# A minibinder against a GntR-family regulator

A methionine lies in the middle of our site, on a helical surface that it shares with tyrosines and charged side chains. The target is a GntR-family transcriptional regulator from Synergistales, possibly just one domain of it. Every structure and binding outcome here comes from computation, with nothing measured in the lab.

Here is the target: MEKDRTPLREKVYNYLRSELAQGNLEPGRYIDMGSMAETLNISKTPLRDALILLESDGIVTIYPRRGIMVNPVTMDTIRDIYQIGAGLESVLMMSVFDYIAPVHINRMKDVINQAMNYFESDDFTYAYELNRMFHSVFHDLSKNVPLRKQLDDVYDRLFNFPARDFDSPEVKAEELGYWREHSTIVGLIEGGKKREVADFIRDIHWTLKEGYTRALHVLLPHEG

And here is the starting binder, 63 residues long: MTLEEYAEELLKMDLTEKEKEFFKFLIDFFVEAIKEDPDEVTEEEYAKALERFIEFVLRRARR

Predicted structure:
């Protein structure tokens, strides 16, 4: 990991996230590079280098004569990210299925049990992290490093979206539904149902549920 | 940051009892995973999980 890339890239990224959260910045609108450089107290050259890294990650688009645009995050963008995750994880499951052993199944069950214990207490605080832990059990079995990195990027993009409203009974019901799907995945693995579990991941599990759609709609601007 | 550096940062934070419980579960999960599958489970994924938890705690604390 290059030292110059990490600190400055992260500084610029954190600035953009903060300005979006405060409503000072709107996705899809142009930002003046000079103004950003002044605010961050850096010159334009290292700022441009950092923005190039963020552009390669899909976070911004650099327009030579207009400035920088933070790429819009819309419901369609979130659905597009889900479709990518669906394809990548389904292919990954097919590739690792024969390496899933009882120890991995037990780890998946332990995560489900821990999550359901929190949910029984009406506590959804750690649902995202527990979800990452559940999926990591079989993701880690993949020898396809580029695939694992792309799938990690999908999860990182989803983590960086605005917080979902878990106070809504509707959103909580959808989250419980996702966790029942985790139990279904484990059951299909235990049953030796290789194709069925991969299809389930692609077609059912990686679906943005309607309760989340309504919660995100309140938090995200509509761009079209 | 290394795993040790992330863990040291968390120990300096004023964690709630619920955060301590989750931190313990998270550590136990990855320690056992690495012990059982040392060639498959990467320390990088463990470090990312700690980083996300640190960010969660920092967001809570910034209120």
């Amino acid at each position: 990991m290059e030292k110059d890339r990490t600190p400055l890239r992260e500084k610029v990224y954190n600035y953009l996230r903060s300005e979006l959260a405060q409503g000072n910045l709107e996705p899809g609108r142009y930002i003046d590079m000079g103004s950003m450089a002044e605010t961050l107290n850096i010159s334009k050259t290292p700022l441009r280098d950092a923005l190039i890294l963020l552009e390669s990650d899909g976070i911004v688009t650099i327009y030579p004569r207009r400035g920088i645009m933070v790429n819009p995050v819309t419901m369609d963008t979130i659905r597009d990210i889900y479709q990518i995750g669906a394809g990548l994880e389904s292919v990954l499951m097919m590739s690792v299925f024969d390496y899933i052993a009882p120890v991995h199944i037990n780890r998946m069950k332990d995560v489900i049990n821990q999550a359901m214990n929190y949910f029984e207490s009406d506590d959804f605080t750690y649902a995202y992290e527990l979800n990452r832990m559940f999926h990591s059990v079989f993701h880690d079995l993949s020898k396809n490093v580029p695939l694992r990195k792309q799938l990690d990027d999908v999860y990182d993009r989803l983590f960086n979206f605005p917080a979902r409203d878990f106070d809504s009974p509707e959103v909580k019901a959808e989250e419980l539904g996702y966790w029942r799907e985790h139990s279904t995945i484990v059951g299909l693995i235990e049953g030796g149902k290789k194709r069925e579990v991969a299809d389930f991941i692609r077609d059912i599990h990686w679906t943005l549920k309607e309760g989340y759609t309504r919660a995100l709609h309140v938090l995200l601007p509509h761009e079209g | 940051m290394t795993l040790e550096e992330y863990a040291e940062e968390l120990l300096k934070m004023d964690l709630t009892e619920k955060e301590k419980e989750f931190f313990k579960f998270l550590i136990d999960f990855f320690v056992e995973a690495i012990k059982e599958d040392p060639d498959e489970v990467t320390e990088e994924e463990y470090a990312k999980a700690l980083e996300r938890f640190i960010e969660f705690v920092l967001r809570r604390a910034r209120r």

The methionine is the target's M133, covered by F22, F25 and F29 from the binder's helix 2. Alongside, helix 3 offers both charged and aromatic residues. We compare each design with the incumbent, the best one so far. Swaps always refer to the binder.

## The outskirts and helix 2

We begin with E55->D, and of the two, incumbent and variant, neither is predicted to bind better. This helix 3 position makes no consistent contact with the target at either length, so we keep the glutamate.

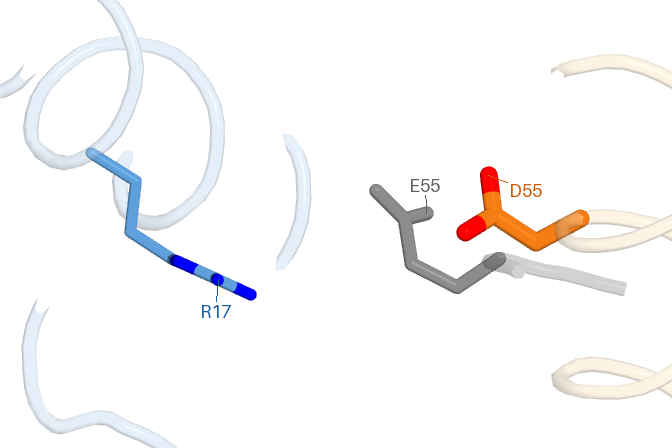
E55->D near the target's R17, with the old side chain gray, the new one orange and target residues blue. These views use one predicted model apiece and draw its polar contacts as dashes; only those that persist from model to model count as bonds in the text.

Now look at D37->F, which is predicted to enhance binding. The aspartate, in the loop between helices 2 and 3, only grazes the target's H104, whereas the phenylalanine rests against its D140 and L141. The binder's E36 also gains a hydrogen bond to the target's H104 and a salt bridge to its R107. The ring probably anchors the loop by covering nonpolar surface. This becomes the incumbent.

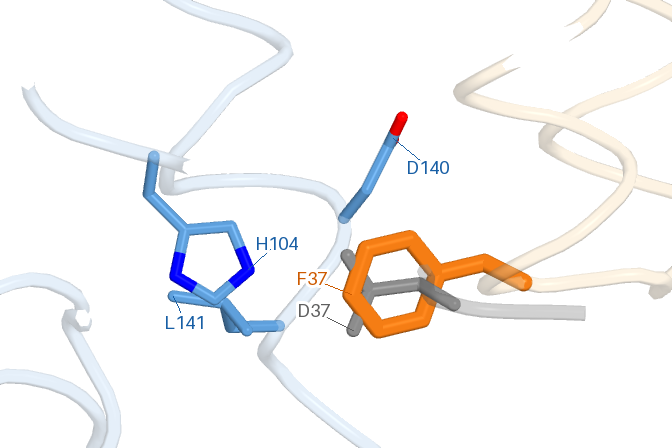
D37->F with the target's H104, D140 and L141, the old binder laid onto the new pose.

For L26->F, the computed verdict is a large loss. Both side chains reach from helix 2 to the target's M133, but with the ring the binder shifts, and its D39 and V41 leave the target's R148. There may be too little room for phenylalanine, and leucine stays.

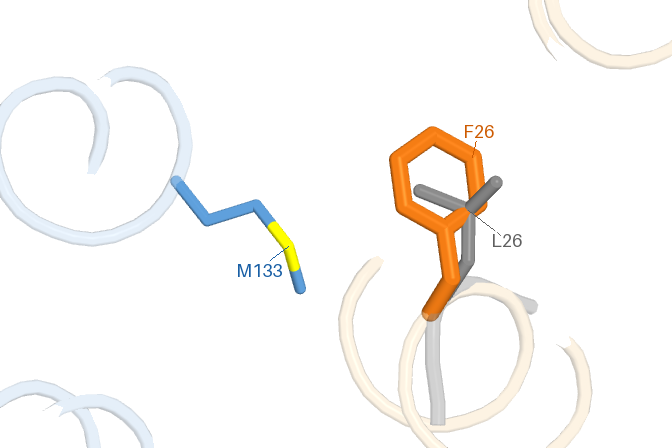
L26->F beside the target's M133.

The modelled effect of E36->Q is strongly unfavorable. Glutamine hardly reaches the target's V103 and H104, giving up the glutamate's hydrogen bond and its salt bridge to R107. The binder moves, and its F37 loses its packing. Since the amide is about the same size, the negative charge seems to be what matters.

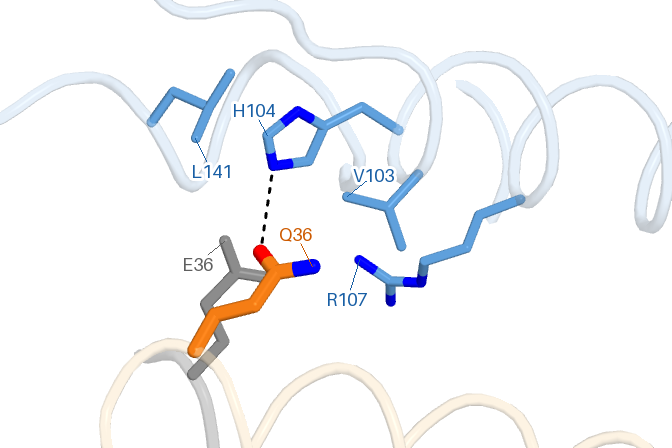
E36->Q with the target's V103, H104, R107 and L141.

## Along helix 3

K48->W is expected to leave us with a much weaker binder. The lysine pairs with the target's D152, while tryptophan finds no lasting partner. The pose changes, and the binder's D39, V41 and T42 all release the target's R148. A bulky neutral ring appears ill suited to this charged patch.

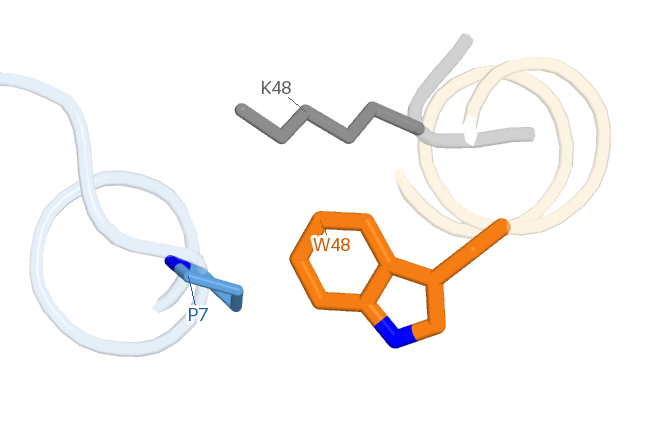
K48->W with the target's P7, the old binder laid onto the new pose.

Between R52->L and the incumbent, the prediction favors the incumbent by far. Arginine lies against the target's Y128, forms a salt bridge with E129 and hydrogen-bonds to N160. Leucine holds none of these, and the binder repositions. Presumably this spot needs reach and a positive tip.

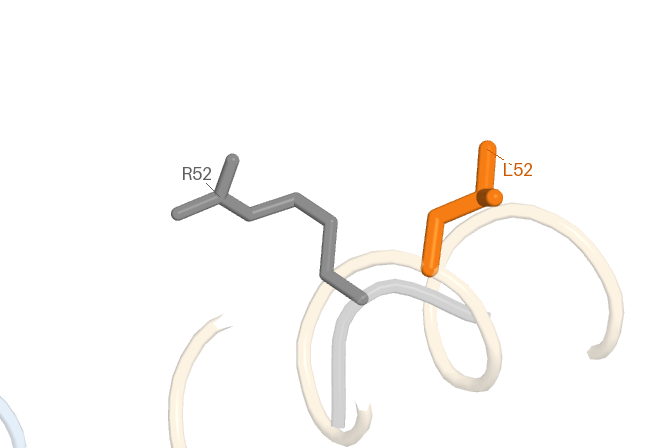
R52->L, with the old binder laid onto the new pose and no target residue near enough to draw.

Next is L58->E, and the predicted call is better binding. Neither side chain engages the target. Elsewhere, the binder's R52 gains packing against the target's F159 and no longer sits near its like-charged R17, while the binder's K18 loses a backbone hydrogen bond and E44 a salt bridge. The contacts offer no clear explanation, but we carry E58 forward.

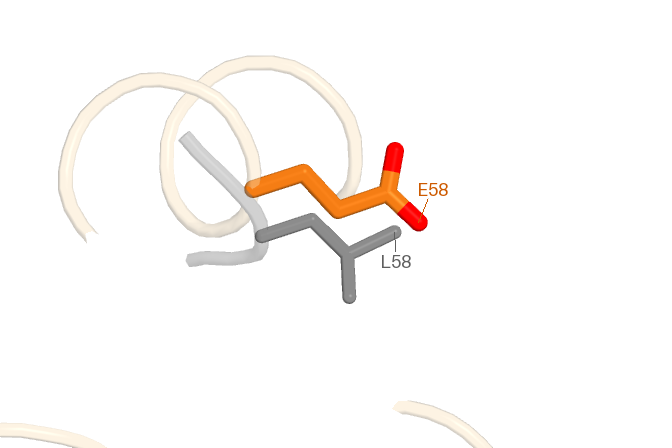
L58->E, with no target residue near enough to draw.

With A49->S, the computed verdict is neutral. Alanine just brushes the target's E129, and serine hydrogen-bonds to it. That bond may only repay the cost of taking polar groups out of water, and the incumbent stands.

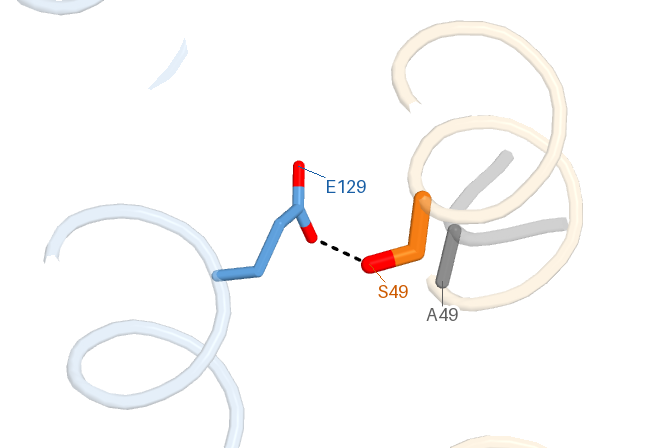
A49->S beside the target's E129.

F53->I has a sharply unfavorable predicted effect. Phenylalanine packs against the target's Y126, which isoleucine scarcely reaches, and the binder's D39 and V41 again lose the target's R148. A broad ring likely covers that tyrosine in a way a short, branched chain cannot.

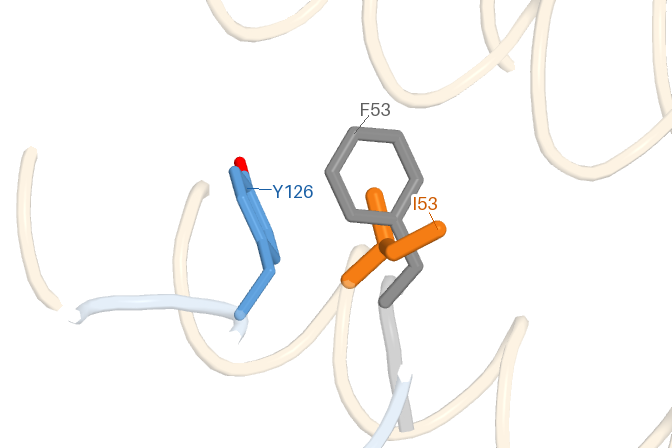
F53->I beside the target's Y126.

## The aromatic patch and the charged rim

F22->Y/E36->D/E44->D gives a far weaker binder in the model. Tyrosine 22 keeps the target's Y118, Y126 and L130 but drops E129. The shorter acid at 36 loses the target's H104 and R107, position 44 has no firm contact either way, and the pose shifts. The loss at 36 echoes the glutamine design, though we cannot single out one swap.

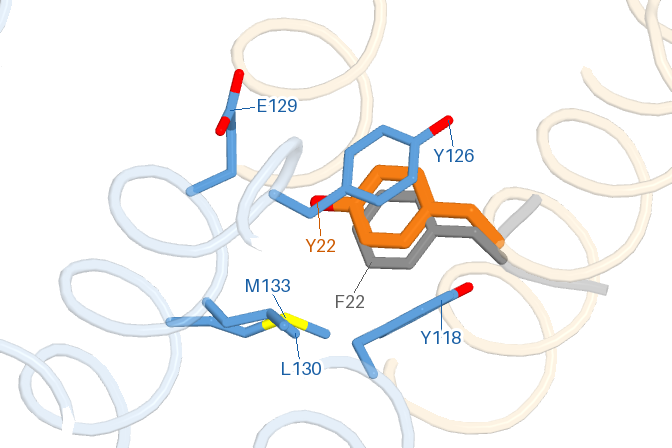
F22->Y among the target's Y118, Y126, E129, L130 and M133.

Set E21->T against the incumbent, and neither is predicted to come out ahead. Both residues merely skim the target's Y118 from helix 2, so little seems to be at stake. We retain E21.

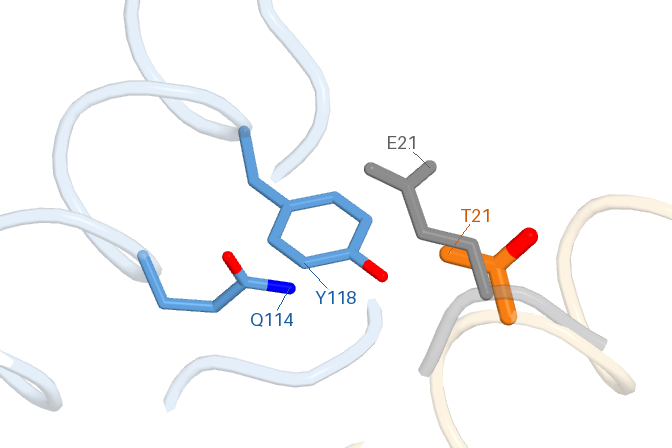
E21->T near the target's Q114 and Y118.

L26->M/D39->E/R52->I is predicted to reduce binding greatly. Methionine still meets the target's M133, but the longer acid in the loop loses the salt bridge to R148. Isoleucine 52 gives up the target's Y128 and F159 and only grazes E129. That fits the leucine result at 52, although the other swaps may contribute.

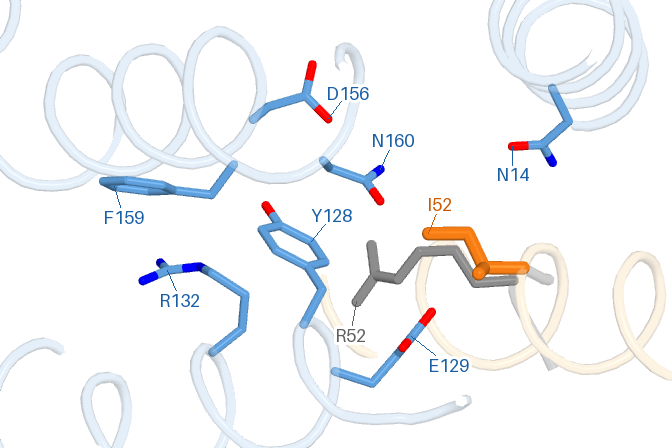
R52->I with the target's N14, Y128, E129, R132, D156, F159 and N160.

For V41->Q/T42->I/E51->Q, the computed verdict is a gain. At the start of helix 3, valine packs against the target's V145 and R148. Glutamine keeps V145, adds K149, and hydrogen-bonds to R148 and D152. Isoleucine 42 trades threonine's hydrogen bond to R148 for packing against that arginine and the target's D140, while position 51 stays out of contact.

Nearby, the binder's E45 gains a salt bridge to the target's R132, and K48 loses the one to D152. Glutamine plausibly suits this mixed-charge patch because it both donates and accepts hydrogen bonds, but the credit belongs to the set. This is our new incumbent.

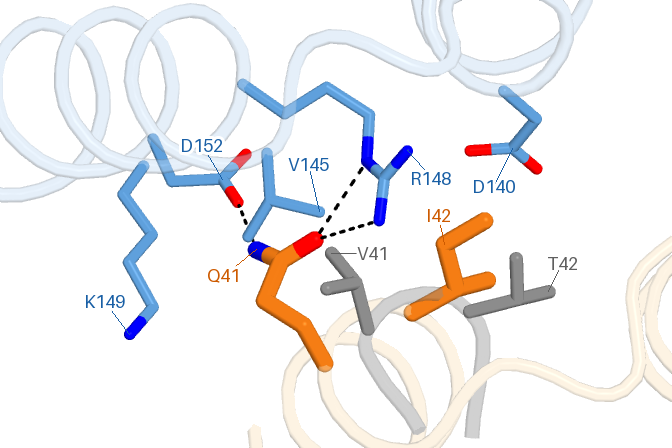
V41->Q/T42->I with the target's D140, V145, R148, K149 and D152.

The modelled effect of E21->V/F25->T/R52->D is heavily unfavorable. Position 21 stays marginal. Threonine 25 loses the ring's packing against the target's V111 and L130, only brushing Q114 and M133. Aspartate 52 loses arginine's contacts, perhaps repelled by the target's E129, and the binder shifts. Either of those swaps could account for the drop.

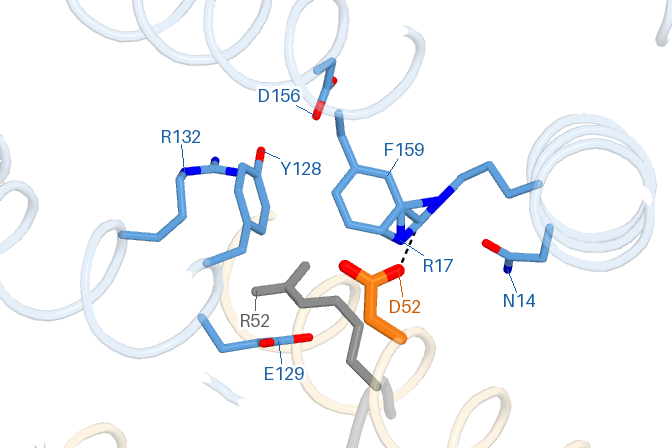
R52->D with the target's N14, R17, Y128, E129, R132, D156 and F159.

E55->D, on the present incumbent, leaves an equally good binder by prediction. Where glutamate has no stable contact, aspartate now grazes the target's N14 and R17, apparently too lightly to matter. The incumbent stays.

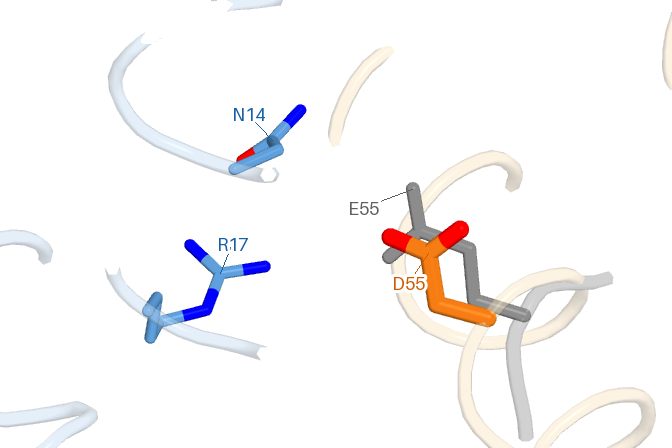
E55->D near the target's N14 and R17.

## What this target wants

The best design carries D37->F/V41->Q/T42->I/E51->Q/L58->E. It has a confidently modelled interface and is predicted to bind far better than the start.

Here is its sequence: MTLEEYAEELLKMDLTEKEKEFFKFLIDFFVEAIKEFPDEQIEEEYAKALQRFIEFVERRARR

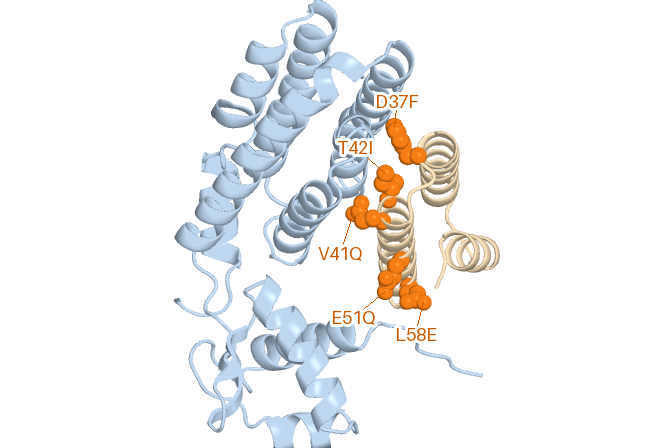
The final complex, with the target pale blue, the binder pale orange and side chains that differ from the start as orange spheres.

The predictions favor a nonpolar center, with the binder's F22, F25, L26 and F29 over the target's Y118, L130, M133 and V137, and the binder's F53 against Y126. They also favor a ring at loop position 37, covering the target's L141.

Around that center, they favor matched polar partners: the binder's E36 for the target's H104 and R107, D39 for R148, R52 for E129, and K48 for the acidic patch of D152 and D156. The binder's Q41 and I42 fit around the target's R148, with support only as part of a set.

The swaps to avoid, on these predictions, are bulky rings at binder positions 26 and 48, a smaller branched chain at 53, removing the charge at 36 and replacing the arginine at 52. Positions 21, 49 and 55 tolerate the modest swaps tried, and glutamate is preferred to leucine at 58 for reasons the contacts leave open.